# An antibody against a phage tail assembly protein

A lone tryptophan, flanked by phenylalanines, sits near the C-terminus of the target, a phage tail assembly protein from Chitinibacteraceae (possibly one domain of it). It belongs to a helical stretch that forms most of the site, together with the N-terminal segment and a short strand.

The target sequence: MNQDIQFPLVVTLSKPLRFGEEDITELRLREPCAGDFRVLANPQAVLASSLDLAAELAGLPSSVLDRLNTDDTEAVVRAVNPFLFWFR

The starting antibody Fv: VH: QVQLVQSGAEVKKPGASVKVSCKASGYTIKNLNLNWVRQATGQGLEWMGGMMPKYGLIGYAQKFQGRVTMTTNTAISTAYMELSSLRSEDTAVYYCVRLEYIQLGNGLDPRSGPWGQGTLVTVSS VL: QSVLTQPPSASGTPGQRVTISCSGSSSNIGLFSVSWYQQLPGTAPKLLIYSDNKRPSGVPDRFSGSKSGTSASLAIGGLQSEDEADYYCAAESLSSENGYVFGGGTRLTVL

A model of the two together, with the target as the first chain:
Amino acid sequence: MNQDIQFPLVVTLSKPLRFGEEDITELRLREPCAGDFRVLANPQAVLASSLDLAAELAGLPSSVLDRLNTDDTEAVVRAVNPFLFWFR
Amino acid sequence: QVQLVQSGAEVKKPGASVKVSCKASGYTIKNLNLNWVRQATGQGLEWMGGMMPKYGLIGYAQKFQGRVTMTTNTAISTAYMELSSLRSEDTAVYYCVRLEYIQLGNGLDPRSGPWGQGTLVTVSS
Amino acid sequence: QSVLTQPPSASGTPGQRVTISCSGSSSNIGLFSVSWYQQLPGTAPKLLIYSDNKRPSGVPDRFSGSKSGTSASLAIGGLQSEDEADYYCAAESLSSENGYVFGGGTRLTVL
């Protein structure tokens, strides 16, 4: 059962994030385009690069994702890691 | 279903280069996440690098950075791995392998397969 | 000097249950799913387990995988002579050196 990756990739958060007056309960990650990879400036900071890419794909400021708990951070990293392949 | 067929065995001298091909059938190479893994005789598996051609992404293991180049020719559904400045330690079987991503819960998990049949590269003086 | 650590050998007798350990770190097994491969002499590796504990079609249910923290285990129940092979664990990694890492391999002997 081989399927293309279905976008948006939805990461359900265990702990909602506050953004403005709203609580965000999931991140919806759109399919990357070439421009999205410009956020990946430092290959030695792979975790930070994962969060920066996820923020770009979700249409959120990266500062919002700085507040993810450990479990949700790991879920986000798992969702975007295939697109960070070439920074290694 | 995808099948990966690799080029034949090669014998090279130290300092030369080798370019191993991997032809995909049953699917377009642009949509395949292809990786290269090598295995020296009597030794373990070693990841060399891989690519996601759909997104123009290529990554190399640090050990091979500067000596390895991975490319594709989409028109003939073929991927290539070229390793330069060969040493006797590069004697190994070289495999191409598909690394498919499966969405499970909140993440993307790799599932490998198929593997190419392997290409023996022997580096001797 | 494999990134994931496996015992170099294991053994059992037919009908026994054997486990093979795989030890990693928070940047690989602790974060990403584990795969296991079987390699018979002279052949390409064959996937036995993906996503920690899932079997591809055609792999018998006597092969099972598990993961706890930064370690994983492959269990082979009802050991058979054809299970004599090399076994490798693998995972994705956040390491700047490698995106995908293997264990050093375990040679299983059926006595």
């Amino acid at each position: 059962m081989n399927q293309d990756i279905q976008f948006p990739l939805v990461v359900t958060l265990s702990k909602p994030l506050r953004f403005g007056e709203e609580d965000i309960t999931e991140l919806r990650l759109r399919e990357p385009c070439a421009g999205d990879f410009r956020v990946l400036a430092n290959p030695q900071a792979v975790l930070a690069s994962s969060l920066d890419l996820a923020a770009e794909l979700a249409g959120l400021p990266s500062s919002v994702l700085d507040r993810l708990n450990t479990d949700d951070t790991e879920a986000v990293v798992r969702a975007v890691n295939p697109f960070l392949f070439w920074f290694r | 279903q995808v099948q990966l067929v690799q080029s034949g065995a090669e014998v090279k001298k130290p300092g030369a280069s080798v370019k191993v091909s991997c032809k995909a059938s049953g699917y377009t190479i642009k949509n395949l996440n292809l990786n290269w893994v090598r295995q020296a005789t009597g030794q373990g598996l070693e990841w060399m690098g891989g690519m996601m051609p759909k997104y123009g992404l290529i990554g190399y293991a640090q050990k091979f950075q500067g000596r390895v180049t991975m490319t594709t020719n989409t028109a003939i559904s073929t991927a290539y791995m070229e390793l330069s400045s060969l040493r006797s330690e590069d004697t190994a079987v070289y495999y191409c392998v598909r690394l498919e991503y499966i969405q499970l819960g909140n993440g993307l998990d790799p599932r490998s397969g198929p593997w190419g049949q392997g290409t023996l590269v022997t580096v001797s003086s | 000097q494999s990134v994931l650590t496996q015992p170099p050998s294991a053994s059992g007798t037919p009908g026994q249950r054997v486990t093979i350990s795989c030890s990693g770190s928070s940047s690989n097994i602790g974060l990403f799913s584990v795969s296991w491969y079987q390699q018979l002499p002279g052949t390409a590796p064959k996937l036995l387990i993906y996503s920690d504990n899932k079997r591809p079609s055609g792999v018998p249910d006597r092969f099972s995988g598990s993961k706890s923290g930064t370690s994983a285990s492959l269990a082979i129940g009802g050991l058979q002579s054809e299970d004599e092979a090399d076994y490798y664990c693998a995972a994705e990694s956040l390491s700047s050196e490698n995106g995908y890492v293997f264990g050093g391999g375990t040679r299983l002997t059926v006595l």

Numbering is sequential along each chain. All structures and effects here are a structural model's predictions, plausible but untested by experiment.

At the start, the heavy-chain CDR-H2 loop covers target Phe37, Phe83 and Trp86 and reaches target Glu31. CDR-H3 spans the N-terminal segment, strand and helix, while the light chain follows the target from Glu74 to Arg88. Each round mutates the running best, and only improvements are carried forward.

## The N-terminal segment and the helix flank

Round 1 puts proline in place of heavy-chain Arg98 and glutamate in place of heavy-chain Arg111, both in CDR-H3. The design ranks far worse. Arg98 had hydrogen-bonded to target Asn2, which Arg111 only grazed, and the variant has no reliable pose. Proline may distort the loop, and the lost positive charge may matter against an acidic target.

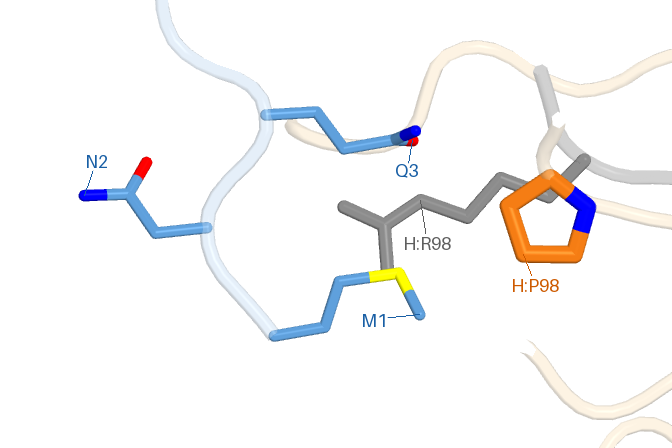
Proline (orange) in place of heavy-chain Arg98 (gray), with target Met1, Asn2 and Gln3 in blue. These views use one predicted model apiece and draw its polar contacts as dashes; the discussion ignores those that don't recur across predictions.

In round 2, with asparagine in place of heavy-chain Tyr55 and tyrosine in place of light-chain Phe32, predicted affinity falls steeply. Tyr55, in CDR-H2, had hydrogen-bonded to target Glu31 and lain against target Phe83. Phe32, in CDR-L1, had covered target Val77, Arg78 and Asn81. The new complex is too uncertain to interpret, and either mutation could be responsible.

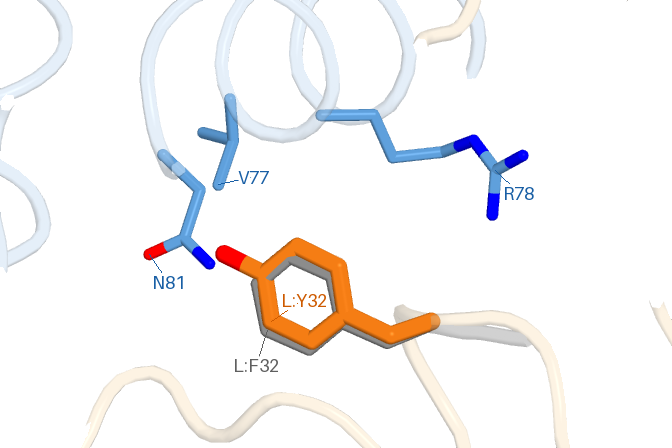
Tyrosine in place of light-chain Phe32, with target Val77, Arg78 and Asn81.

Round 3 brings alanine in place of heavy-chain Gly107 and phenylalanine in place of light-chain Leu31. Computed binding goes up, and both are kept. The ring retains leucine's contacts with target Glu74 and Val77, and the backbone still hydrogen-bonds to target Arg78. Both new side chains now pack against that arginine, although light-chain Phe32 leaves target Val77. Covering the arginine's long side chain plausibly helps, but neither mutation can claim the gain alone.

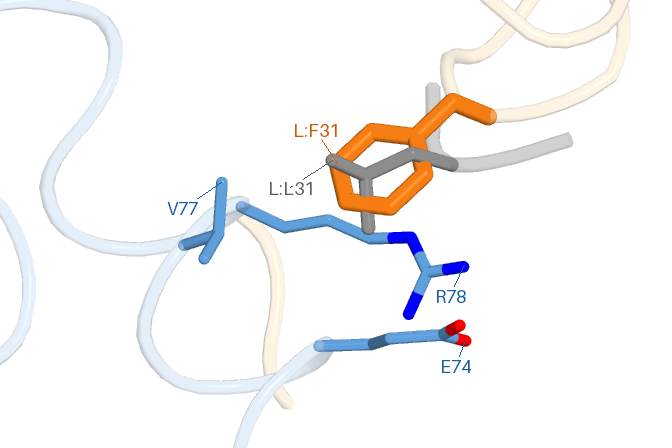
Phenylalanine in place of light-chain Leu31, with target Glu74, Val77 and Arg78.

## The aromatic patch and the strand

Round 4 pairs aspartate in place of heavy-chain Asn31 with asparagine in place of heavy-chain Tyr55, and ranks far worse. Asn31, in CDR-H1, had merely brushed target Gln3 and Asp4, whereas Tyr55 had rested on target Glu31, Pro32 and Phe83. No dependable pose emerges. Suspicion falls on the loss of the tyrosine, shared with round 2.

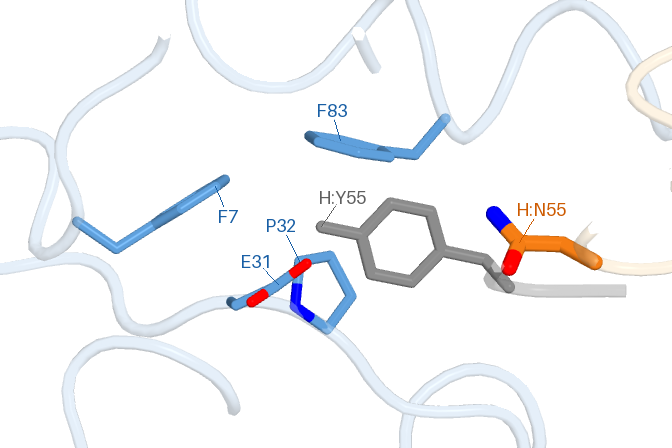
Asparagine in place of heavy-chain Tyr55, with target Phe7, Glu31, Pro32 and Phe83.

With tryptophan in place of heavy-chain Met52 and valine in place of heavy-chain Asn106, round 5 sends computed binding sharply down. Met52, in CDR-H2, had touched target Pro82, Phe83 and Trp86. Asn106, in CDR-H3, had met target Val11 and Ala75 and hydrogen-bonded to the backbone of target Thr12, a bond that valine's side chain cannot make. The variant cannot be placed confidently, so the cause stays open.

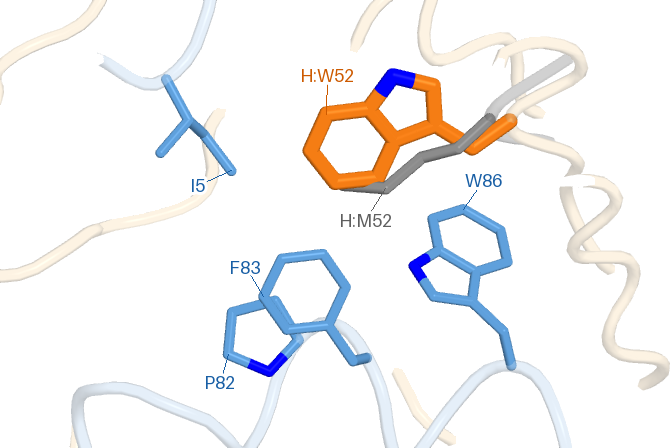
Tryptophan in place of heavy-chain Met52, with target Ile5, Pro82, Phe83 and Trp86.

Round 6 tries phenylalanine in place of heavy-chain Tyr101 and tyrosine in place of heavy-chain Asn106. Predicted affinity falls. The pose shifts: residue 101 of CDR-H3 trades target Ile5 and Pro82 for Phe85, and residue 106 leaves the strand for target Ile5. The hydrogen bonds to the target backbone at Val10 and Thr12 disappear, suggesting that the loop has lost its alignment.

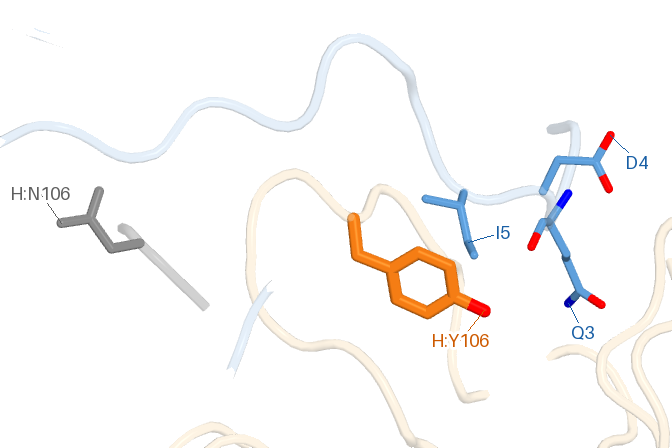
Tyrosine in place of heavy-chain Asn106, with target Gln3, Asp4 and Ile5 and the old binder laid onto the new pose.

Round 7 introduces tyrosine in place of heavy-chain Gly59 and lysine in place of light-chain Phe31. The result ranks far worse. Where glycine hardly reached target Trp86, the CDR-H2 tyrosine contacts target Phe85, Trp86 and Arg88. Lysine forms a salt bridge with target Glu74 but gives up the ring's packing, and heavy-chain Leu108 loses target Ile5. A surface salt bridge may be poor compensation for nonpolar contact, though the tyrosine could also contribute.

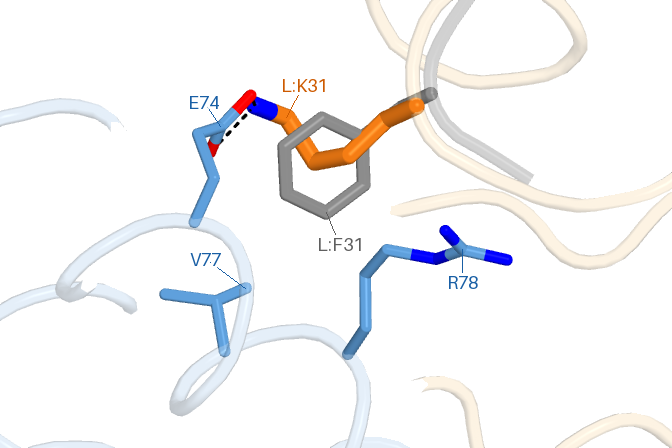
Lysine in place of light-chain Phe31, with target Glu74, Val77 and Arg78.

In round 8, phenylalanine in place of heavy-chain Met51 accompanies isoleucine in place of heavy-chain Tyr55, and predicted affinity falls a long way. Residue 51 loses its faint touch on target Trp86. Isoleucine lacks the hydrogen bond to target Glu31 and only skims target Pro32 and Phe83, while heavy-chain Leu57 also leaves that phenylalanine. The tyrosine's reach and hydroxyl again appear important.

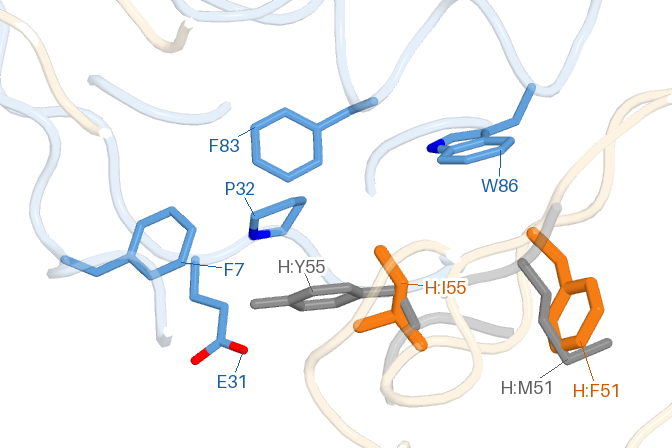
Isoleucine in place of heavy-chain Tyr55 and phenylalanine in place of heavy-chain Met51, with target Glu31, Pro32, Phe83 and Trp86.

Round 9 combines tryptophan in place of heavy-chain Met52 with lysine in place of heavy-chain Gln103. Predicted affinity rises, making this the running best. The broad indole keeps methionine's contacts and adds target Ile5. Lysine, in CDR-H3, preserves glutamine's hydrogen bond to the backbone of target Val10 and also lies against target Leu9. Either addition may help, and the valine now looks the likelier problem in round 5.

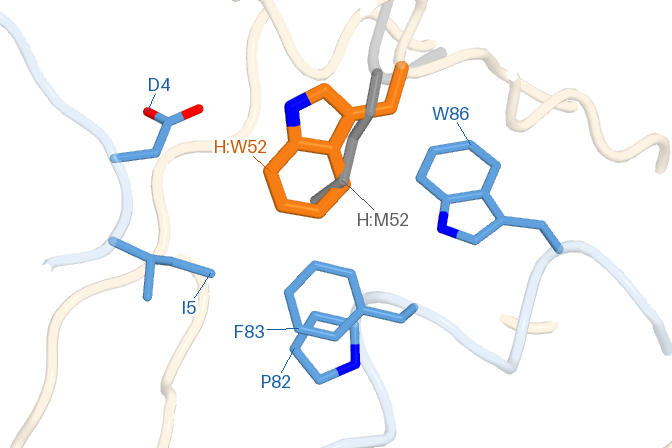
Tryptophan in place of heavy-chain Met52, with target Asp4, Ile5, Pro82, Phe83 and Trp86.

Arginine in place of heavy-chain Lys103, the sole mutation of round 10, ranks worse. Arginine loses both the packing and the backbone hydrogen bond, barely reaching target Pro8, Leu9 and Val10. Since the charge is unchanged, the position seems to select for shape and bonding geometry.

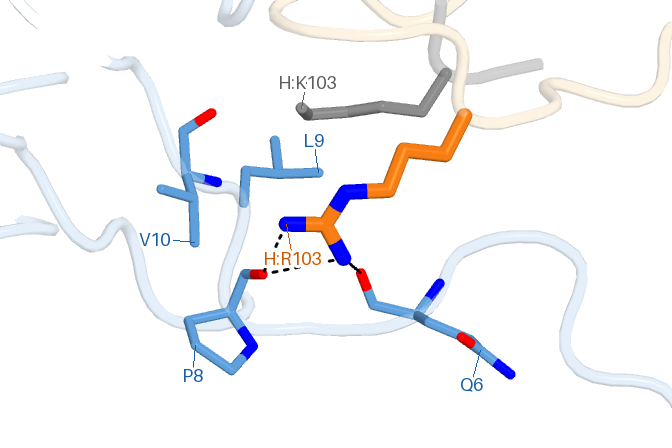
Arginine in place of heavy-chain Lys103, with target Gln6, Pro8, Leu9 and Val10.

## Along the helix

Round 11 sets proline in place of light-chain Gly99, in CDR-L3. Computed binding goes up, and the proline stays. Its ring packs against target Phe85, which glycine scarcely touched, and heavy-chain Asn106 gains packing on target Thr12. Added nonpolar surface is a likely reason, perhaps helped by a stiffer loop.

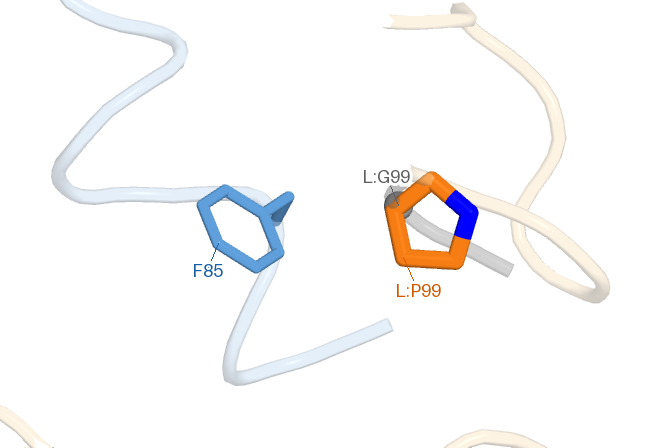
Proline in place of light-chain Gly99, with target Phe85.

With aspartate in place of light-chain Phe31 in round 12, predicted affinity falls. The backbone hydrogen bond to target Arg78 survives, but the packing is gone and a negative charge sits beside target Glu74. Repulsion probably contributes. Read with round 7, however, the result suggests that this position prefers a nonpolar surface to either charge.

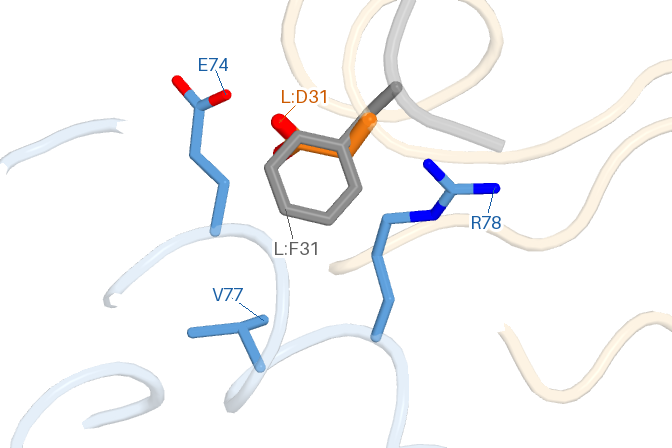
Aspartate in place of light-chain Phe31, with target Glu74, Val77 and Arg78.

Round 13 puts aspartate in place of heavy-chain Leu108 and asparagine in place of light-chain Phe32. Computed binding goes far down. Leucine had nestled among target Ile5, Leu9 and Pro82, and phenylalanine had leaned on target Arg78 and Asn81. No trustworthy pose remains. Burying a carboxylate among nonpolar groups should be costly, but that cost cannot be separated from losing the ring.

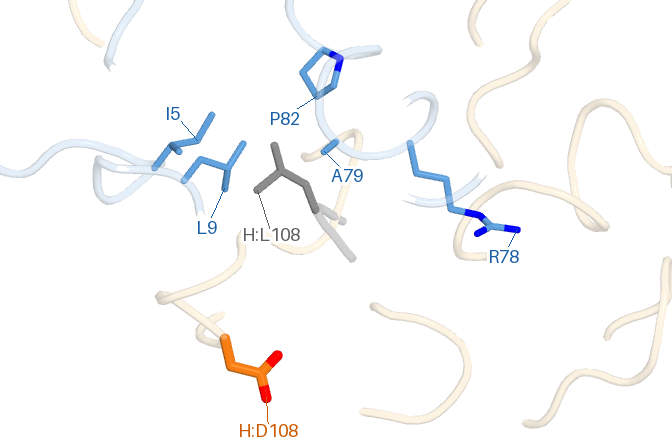
Aspartate in place of heavy-chain Leu108, laid onto the earlier design's pose, with target Ile5, Leu9, Arg78, Ala79 and Pro82.

## The heavy-chain loops and their surroundings

In round 14, arginine in place of heavy-chain Lys30 ranks about the same. Neither side chain holds a contact with the target from this CDR-H1 position. A salt bridge that heavy-chain Arg98 makes with target Asp4 in the running best disappears without evident cost.

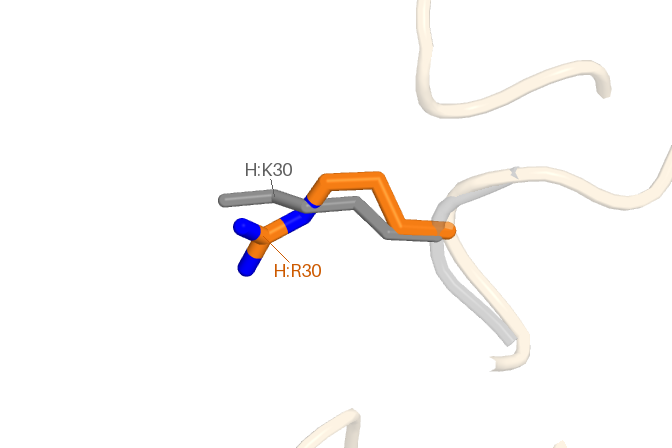
Arginine in place of heavy-chain Lys30, with no target residue near enough to draw.

Round 15, alanine in place of light-chain Pro56, leaves predicted affinity essentially level. This CDR-L2 position has no lasting contact with the target before or after.

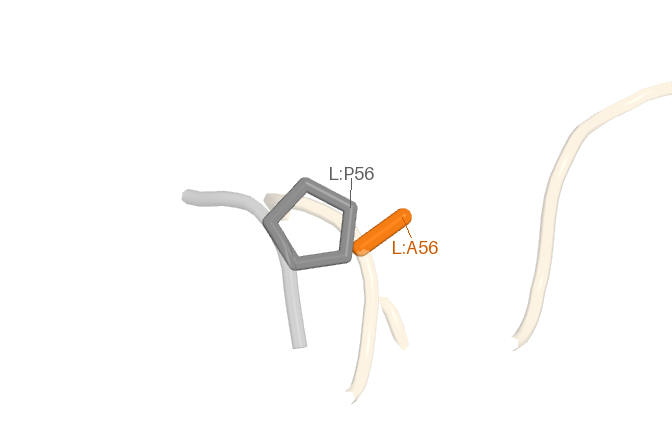
Alanine in place of light-chain Pro56, with no target residue in drawing range.

Isoleucine in place of heavy-chain Leu104 and aspartate in place of heavy-chain Gly113 make up round 16, and computed binding holds steady. Neither CDR-H3 position engages the target in either form. Heavy-chain Ala107 regains packing on target Arg78, a contact that seems to come and go.

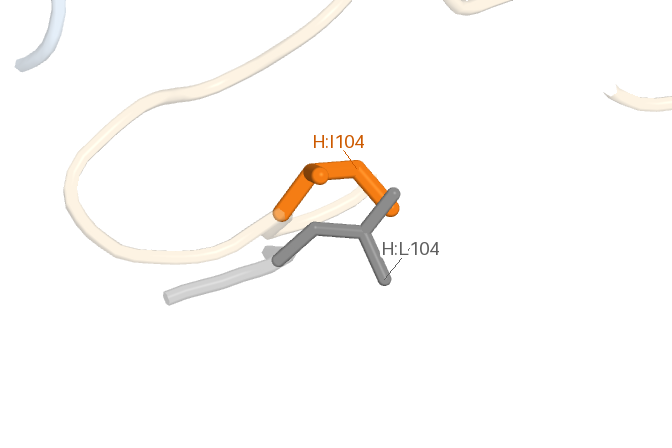
Isoleucine in place of heavy-chain Leu104, with no target residue close enough to show.

Round 17 uses tryptophan in place of heavy-chain Arg98 and glutamine in place of heavy-chain Asn106. The design ranks worse. Tryptophan exchanges the salt bridge to target Asp4 for contacts with target Met1 and Gln3. Glutamine adds a hydrogen bond to target Thr12 but leaves target Ala75. Heavy-chain Lys103 moves its backbone bonding from target Val10 to Gln6 and Pro8, and heavy-chain Tyr101 loses target Ile5. The rearranged loop may fit less well despite its new bonds.

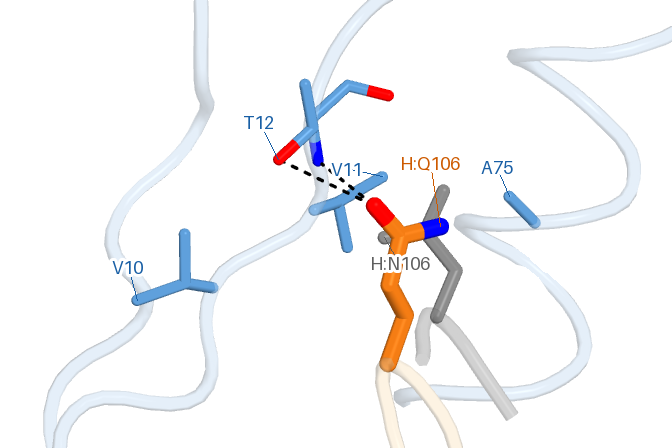
Glutamine in place of heavy-chain Asn106, with target Val10, Val11, Thr12 and Ala75.

Round 18 joins aspartate in place of heavy-chain Asn31 with valine in place of light-chain Tyr100, in CDR-L3. Predicted affinity is about unchanged. Neither position contacts the target steadily, before or after. Tolerance of this aspartate further implicates the loss of heavy-chain Tyr55 in round 4.

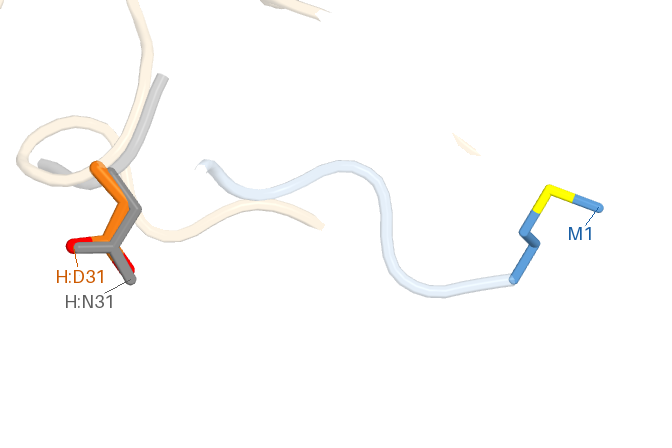
Aspartate in place of heavy-chain Asn31, with target Met1.

## The whole interface

The overall best comes from round 11 and ranks far better than the start, with a confidently predicted interface. It carries heavy-chain Trp52, Lys103 and Ala107 and light-chain Phe31 and Pro99.

Its sequence: VH: QVQLVQSGAEVKKPGASVKVSCKASGYTIKNLNLNWVRQATGQGLEWMGGMWPKYGLIGYAQKFQGRVTMTTNTAISTAYMELSSLRSEDTAVYYCVRLEYIKLGNALDPRSGPWGQGTLVTVSS VL: QSVLTQPPSASGTPGQRVTISCSGSSSNIGFFSVSWYQQLPGTAPKLLIYSDNKRPSGVPDRFSGSKSGTSASLAIGGLQSEDEADYYCAAESLSSENPYVFGGGTRLTVL

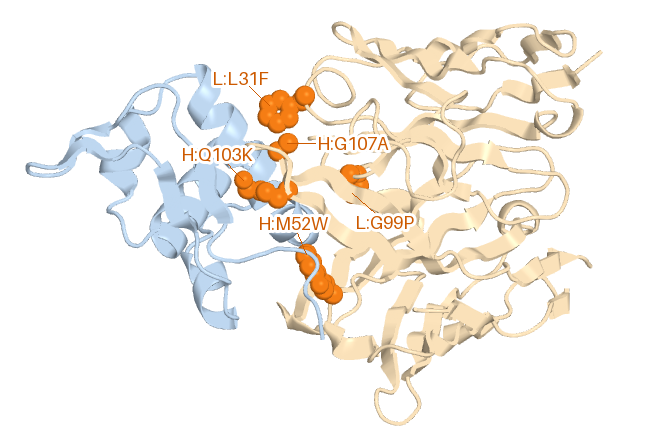
The final complex, with the target pale blue, the binder pale orange and side chains that differ from the start as orange spheres.

The predictions favor nonpolar cover over the target's helix and aromatic patch: tryptophan at heavy-chain 52, leucine retained at heavy-chain 57 and 108, phenylalanine at light-chain 31 and 32, and proline at light-chain 99. They also favor well-placed hydrogen bonds, from heavy-chain Tyr55 to target Glu31 and from heavy-chain Lys103 and Asn106 to the strand's backbone. Many of these preferences are inferred from paired mutations, and that for heavy-chain Leu57 from contacts alone.

They disfavor charge at light-chain 31 or heavy-chain 108, smaller side chains at heavy-chain 55, arginine at heavy-chain 103 and replacement of heavy-chain Arg98 or Asn106. Mutations at positions that do not engage the target make little difference by themselves. The predicted gains come where packing is added and the existing hydrogen bonds stay in place.